User: The target is a redox-active protein from Verrucomicrobiota, possibly just one domain: MKTHAQSVFRRAPERLNCAQAVLDAYQAVTGRHVAPVADFEPLGGGRAPGGECGALHAACLAAPASAATIRASFAAHAGSTLCRPLKQELRFPCTECVELAADLLTQTGDVSPSSITVSS

The starting nanobody is: EVQLLESGGGLVQPGGSLRLSCAASGRDTSIKDMGWFRQAPGKGREFVATITWYTGNTYYGDSVKGRFTISRDNSKNTAYLQMNSLRAEDTAVYYCAAAKRYYIIPDREEDYDYWGQGTQVTVSS

A model of the two together, with the target as the first chain:
Amino acid sequence: MKTHAQSVFRRAPERLNCAQAVLDAYQAVTGRHVAPVADFEPLGGGRAPGGECGALHAACLAAPASAATIRASFAAHAGSTLCRPLKQELRFPCTECVELAADLLTQTGDVSPSSITVSS
Amino acid sequence: EVQLLESGGGLVQPGGSLRLSCAASGRDTSIKDMGWFRQAPGKGREFVATITWYTGNTYYGDSVKGRFTISRDNSKNTAYLQMNSLRAEDTAVYYCAAAKRYYIIPDREEDYDYWGQGTQVTVSS
Repeated sequence: MKTHAQSVFRRAPERLNCAQAVLDAYQAVTGRHVAPVADFEPLGGGRAPGGECGALHAACLAAPASAATIRASFAAHAGSTLCRPLKQELRFPCTECVELAADLLTQTGDVSPSSITVSS
Repeated sequence: EVQLLESGGGLVQPGGSLRLSCAASGRDTSIKDMGWFRQAPGKGREFVATITWYTGNTYYGDSVKGRFTISRDNSKNTAYLQMNSLRAEDTAVYYCAAAKRYYIIPDREEDYDYWGQGTQVTVSS
């Protein structure tokens, strides 16, 4: 998952932003269709709701049942869920945000025993 | 590929202290977490501590909380384990480990891709 997201993030011919890269990788690896990749363009560059990291926001939209876990773990590794603090204060680069979001998405797909206890 | 070199093991009395070091080197040192596991004779590997490389966030095994402190120096690609108030049950071979992927909780042996050769810590009167 993260290898695909890295290959399309800011690289020709796709030149996808962080949110698009995470969605594109999720859909390519899992075969699931969440949305057209173009629809996630407005979520990059700090434009996600509340200023959230676009890569993180894309991961949460792709796996909504795991969104709380993804956000908590993202904050533990990166220090924030918000794009501006990540770039300006924590110096956690966008390429790392894409890797982190993709790796967390992979783990929500790989956890099988705890899936039997899902009860909203 | 990453190579890990542990140092700082040895013999110490109960209540004493030791400091372990683990230096990472080699091509492609993109490490996400670095930590320690330990193996006492006749037992499996036990999680000791890990540190997230970017943020320095720390995780500890229950048996070492409050006594051990993990830290890192990113400029030297080195992690440190300060072991205080050592007990006989802390006697083990301590293995440095490094992960190249992010994990929700990086406390499992299978979460780690690179391993050192181990350093002996012996706590004895």

How does it sit?

Reply: All structures and outcomes here are computational estimates, and none has been measured. Numbering runs sequentially along each chain, not by an antibody scheme.

The nanobody lies against a mostly helical surface. In CDR1, K32 forms salt bridges with target E96 and E99. In CDR2, T52, T55 and N57 gather around target A76 to A78, while Y54 meets target F92 and E96. CDR3 contributes K100, Y102, Y103 and I104.

User: What does Y102R/I104L do in the first trial?

Reply: Y102 rests against target H77, E99, L100 and D103, and hydrogen-bonds to E96 and, through its backbone, to D103 and Q107. I104 touches target T69, S73 and Q107. The pair ranks far worse than the starting design, our reference. No reliable pose emerges, and the blame cannot be divided.

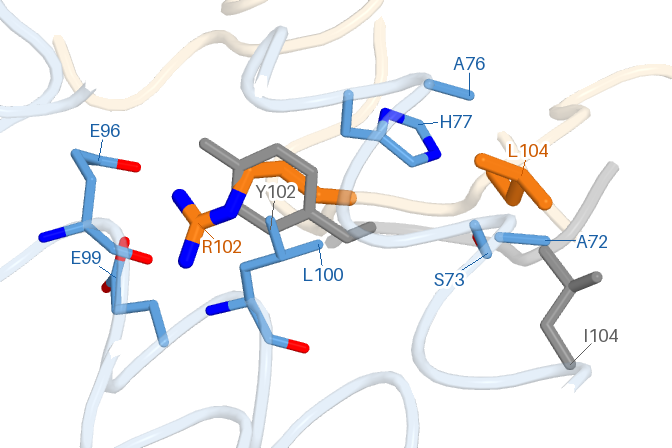
Y102R/I104L laid onto the earlier pose near target S73, H77 and E96, with old side chains gray, new ones orange and target residues blue. In every panel, a dashed line is a polar contact in that particular model; the text follows the consensus of the predictions, so the two can differ.

User: And Y102N alone?

Reply: Replacing that same well-connected tyrosine ranks far worse, with no dependable placement. Asparagine is probably too short to span target H77 and E96.

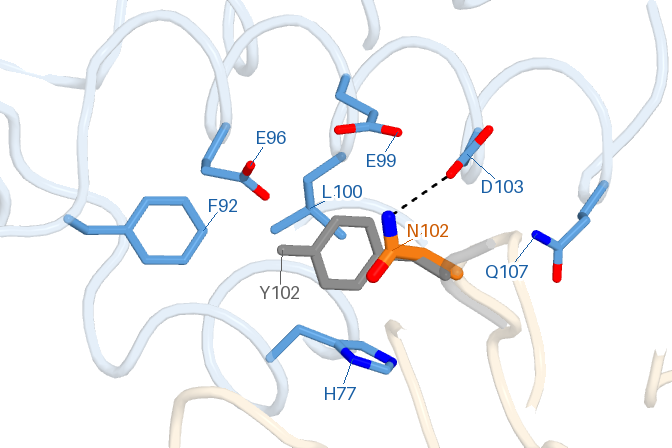
Y102N with target H77, E96 and L100.

User: What about T52E?

Reply: T52 sits against target H77. This variant ranks far worse and has no trustworthy pose. A longer, charged side chain may not fit this close contact.

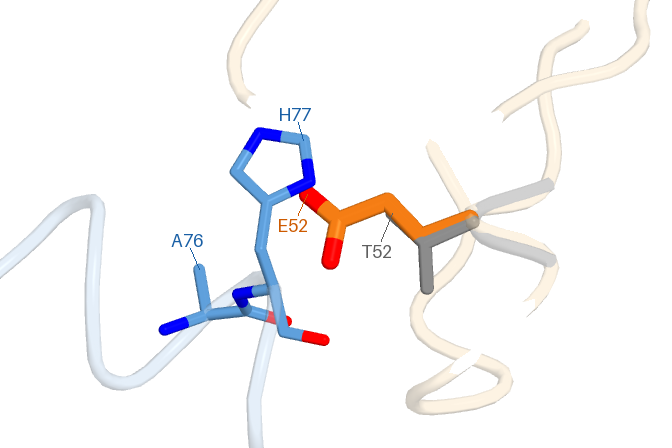
T52E laid onto the earlier pose beside target A76 and H77.

User: How does Y102H fare?

Reply: It exchanges the ring lying against target H77 and L100 for another, and ranks far worse. The pose is uncertain, but histidine, smaller and more polar, plausibly lacks tyrosine's reach.

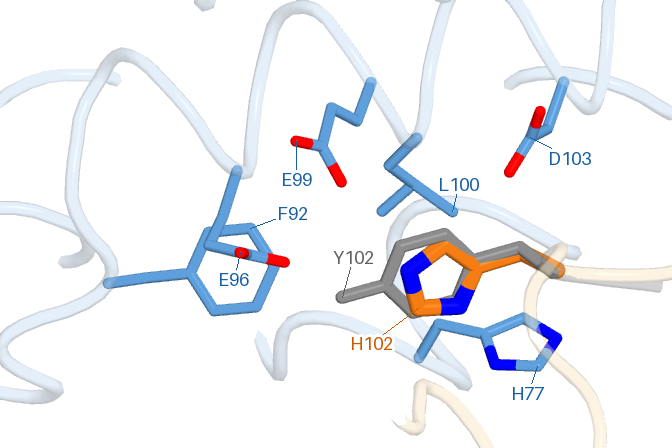
Y102H among target H77, E96 and L100.

User: And D107T?

Reply: Binder D107 has no lasting contact with the target. The mutation ranks better and enters the reference. Threonine makes no steady contact either, so contacts do not explain the gain. Removing a negative charge might help near this acidic surface.

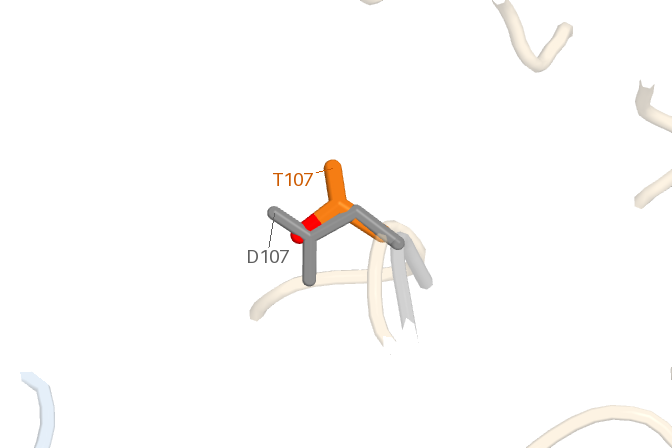
D107T, with no target residue close enough to draw.

User: What happens with Y102Q?

Reply: This replaces the tyrosine bonded to target E96, and the result ranks far worse, without a credible pose. Glutamine can hydrogen-bond but presumably cannot replace the broad ring.

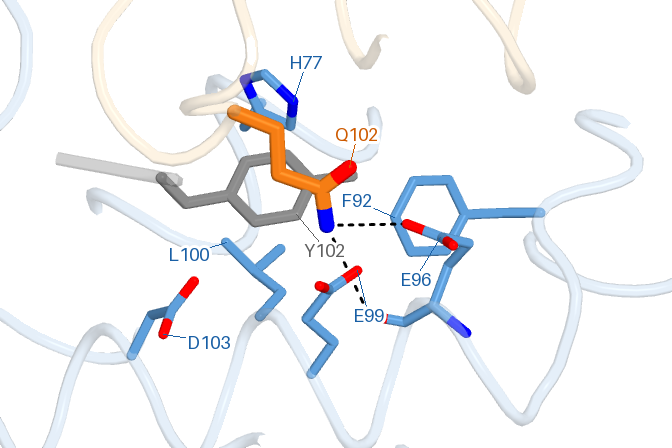
Y102Q near target H77, E96 and E99.

User: What about P106L?

Reply: Binder P106 makes no steady target contact. Leucine ranks better, so the reference now holds P106L/D107T. L106 reaches target H77, while binder Y59 gains target V118 and S119, and I104 gains V111. Added nonpolar contact or a freer loop could be responsible.

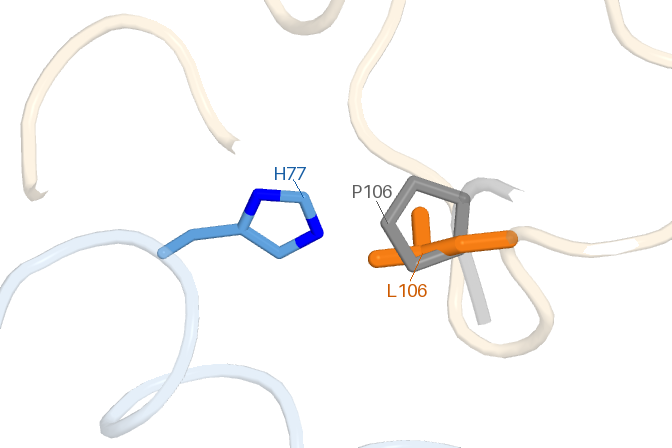
P106L beside target H77.

User: And Y103L?

Reply: Y103 leans on target Q107 and bonds to H77 through its backbone. The ranking is about the same, so the reference stands. Leucine only grazes target S73, H77, L104 and Q107, but binder D33 gains a hydrogen bond to H77. This ring seems dispensable.

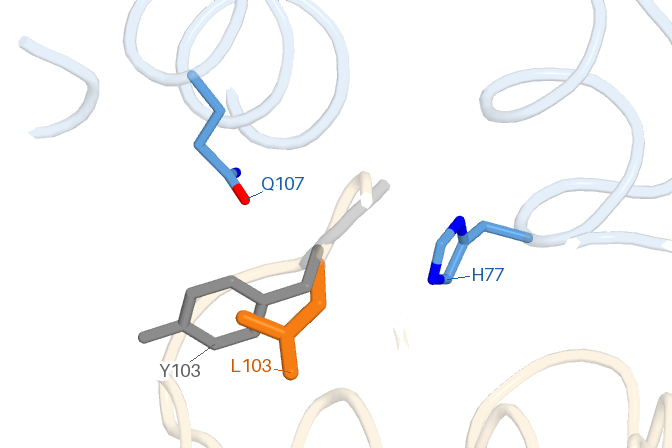
Y103L with target H77 and Q107.

User: How about Y59R/T107S?

Reply: Y59 lies along target T117 to S119, and T107 brushes T117. Together the mutations rank worse. R59 bonds to the backbone of target A76 instead, and S107 has no steady partner. Lost packing against the target's tail may matter, though neither mutation is isolated.

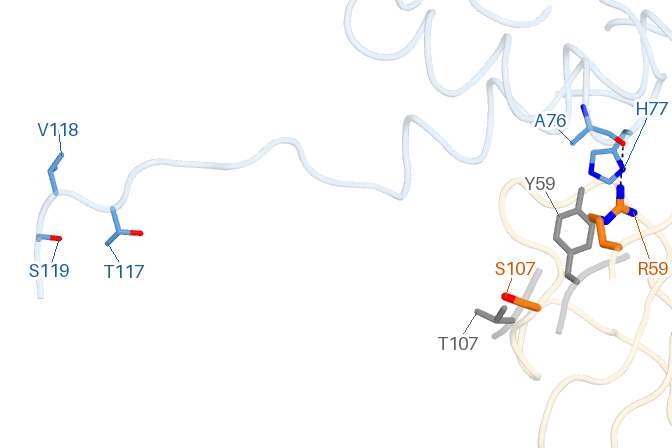
Y59R/T107S with target A76, H77 and T117 to S119.

User: What does Y102L do?

Reply: It removes the ring from target H77, E99 and L100, and the hydroxyl from E96. The design ranks far worse, with no settled pose. Hydrophobic bulk alone is apparently insufficient.

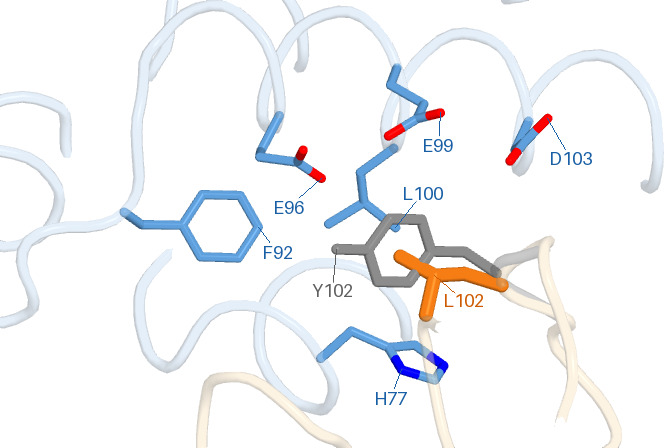
Y102L near target H77, E96 and L100.

User: And R101T/I105V?

Reply: R101 touches target D103, and I105 touches target V111 and S115. The pair ranks level with the reference and is not kept. T101 still meets D103, while V105 skims target T117 to S119. Neither original side chain looks essential.

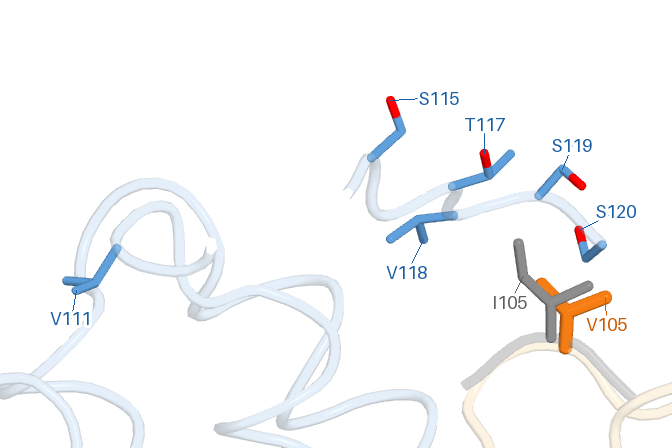
I105V near target V111, S115 and T117.

User: What about T107Q?

Reply: T107 only brushes target T117. The ranking hardly moves, and threonine stays. Glutamine makes the same faint contact, suggesting this peripheral position accepts different neutral side chains.

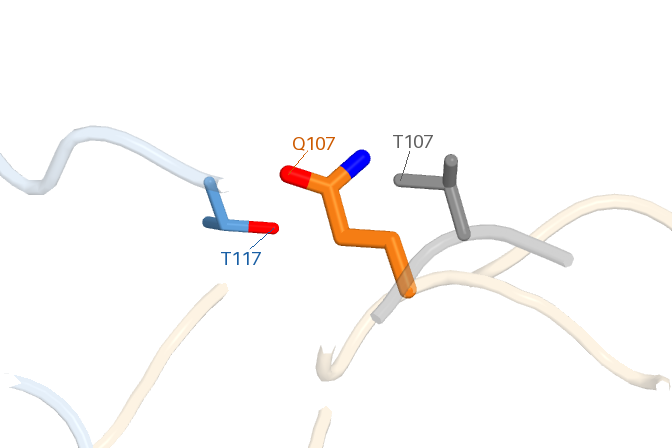
T107Q beside target T117.

User: How does K32D/Y102L fare?

Reply: K32 pairs with target E96 and E99, which Y102 also contacts. The combination ranks far worse and yields no convincing pose. Aspartate could repel those glutamates, but Y102L alone already ranks far worse, so the cost of K32D is unknown.

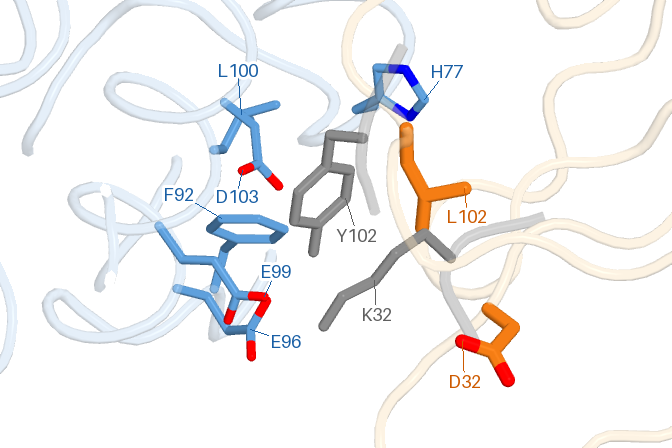
K32D/Y102L laid onto the earlier pose near target H77, E96 and E99.

User: And N57R/Y103L?

Reply: N57 bonds to the backbone of target A76, while Y103 contacts target H77 and Q107. This pair ranks better, and both mutations join the reference. R57 keeps the A76 bond and extends to target G79. The backbones of L103 and I104 bond to target S73, and binder D33 bonds to H77. Since Y103L alone is neutral, arginine's reach probably helps, though it may depend on the leucine.

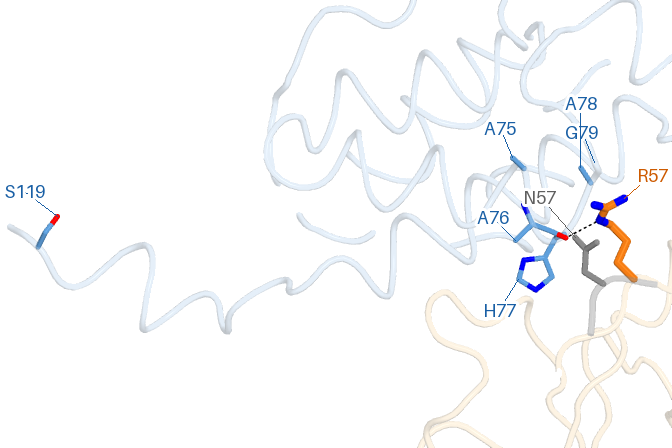
N57R with target A76, H77 and G79.

User: What about Y54A/Y102P?

Reply: Y54 covers target F92, P93 and E96, and Y102 bonds to E96. Losing both ranks far worse. A54 scarcely reaches target H77. P102 touches target H77, L100 and D103, but the E96 bond disappears, as do both K32 salt bridges. The acidic patch seems to lose its partners, though the two effects cannot be separated.

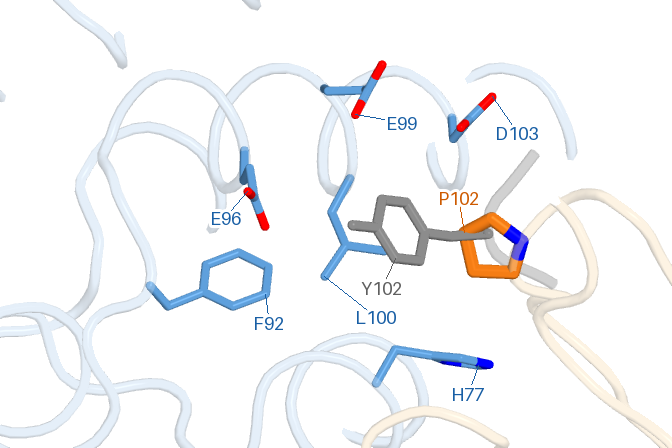
Y102P among target H77, E96, L100 and D103.

User: And L103K?

Reply: L103 bonds through its backbone to target S73. Lysine ranks far worse, although its backbone bonds to both S73 and H77. Binder R101 now lies near target K2, so repulsion may contribute, as may the cost of partly burying lysine's charge. Both tyrosine and leucine avoid that charge.

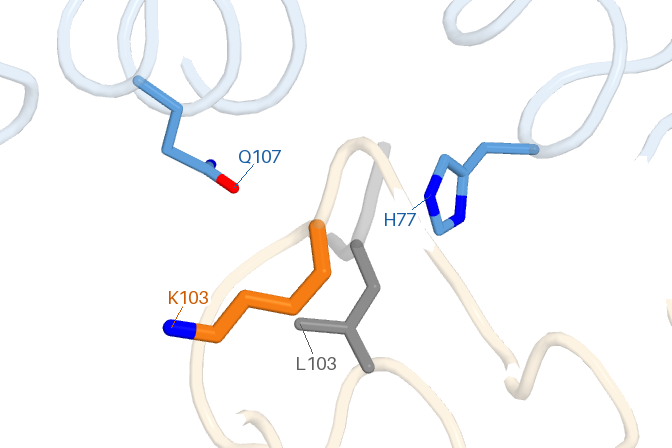
L103K near target H77 and Q107.

User: How does Y54W fare?

Reply: Y54 rests on target F92, P93 and E96. Tryptophan ranks about the same and is not adopted. It keeps F92 and P93 and trades E96 for R91, so this loop appears to accept either aromatic ring.

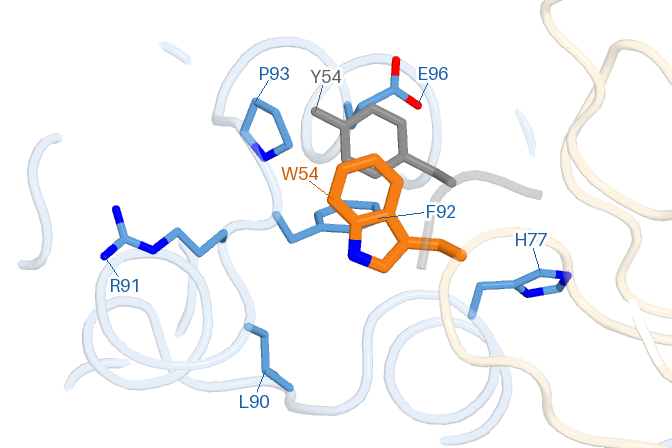
Y54W with target R91, F92, P93 and E96.

User: What about R101V?

Reply: R101 lies against target D103. The ranking is essentially unchanged, and the reference stays. Valine keeps that contact, which suggests it does not need a positive charge.

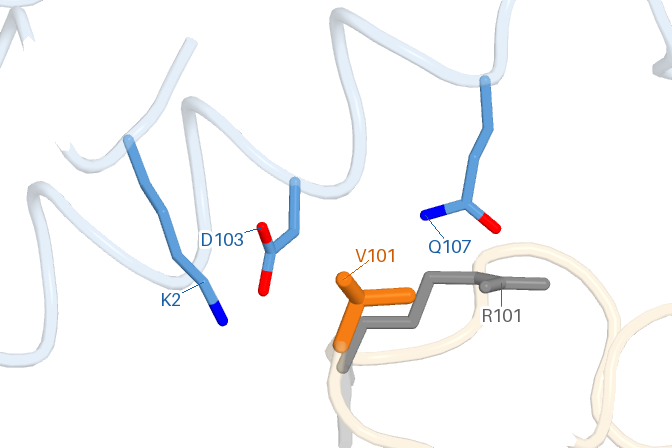
R101V with target K2, D103 and Q107.

User: Which design is best overall, and what does this target want?

Reply: The best carries N57R/Y103L/P106L/D107T and ranks far better than the start, with a confidently predicted interface: EVQLLESGGGLVQPGGSLRLSCAASGRDTSIKDMGWFRQAPGKGREFVATITWYTGRTYYGDSVKGRFTISRDNSKNTAYLQMNSLRAEDTAVYYCAAAKRYLIILTREEDYDYWGQGTQVTVSS

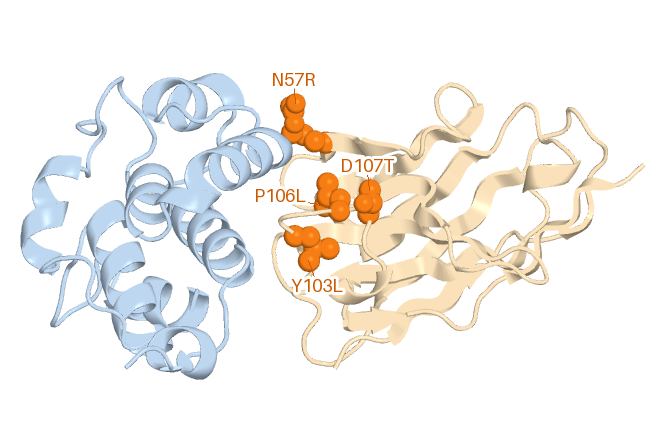
The final complex, target pale blue and binder pale orange, with side chains that differ from the start as orange spheres.

Above all, the predictions favor tyrosine at binder position 102, where its ring meets target H77 and L100 while it hydrogen-bonds to E96. Every replacement tried ranks far worse. Around it they favor small, neutral T52 against target H77, an aromatic at 54 against target F92 and P93, and R57 reaching target A76 and G79. K32 pairs with target E96 and E99, Y59 meets A76, and I104 lies along T69, L104 and Q107, though none is tested alone.

In the rest of CDR3, they favor an uncharged, bulky residue at 103, leucine over proline at 106, and threonine or glutamine over aspartate at 107, while 101 is tolerant. The changes to avoid are glutamate at 52, lysine at 103 and giving up Y102.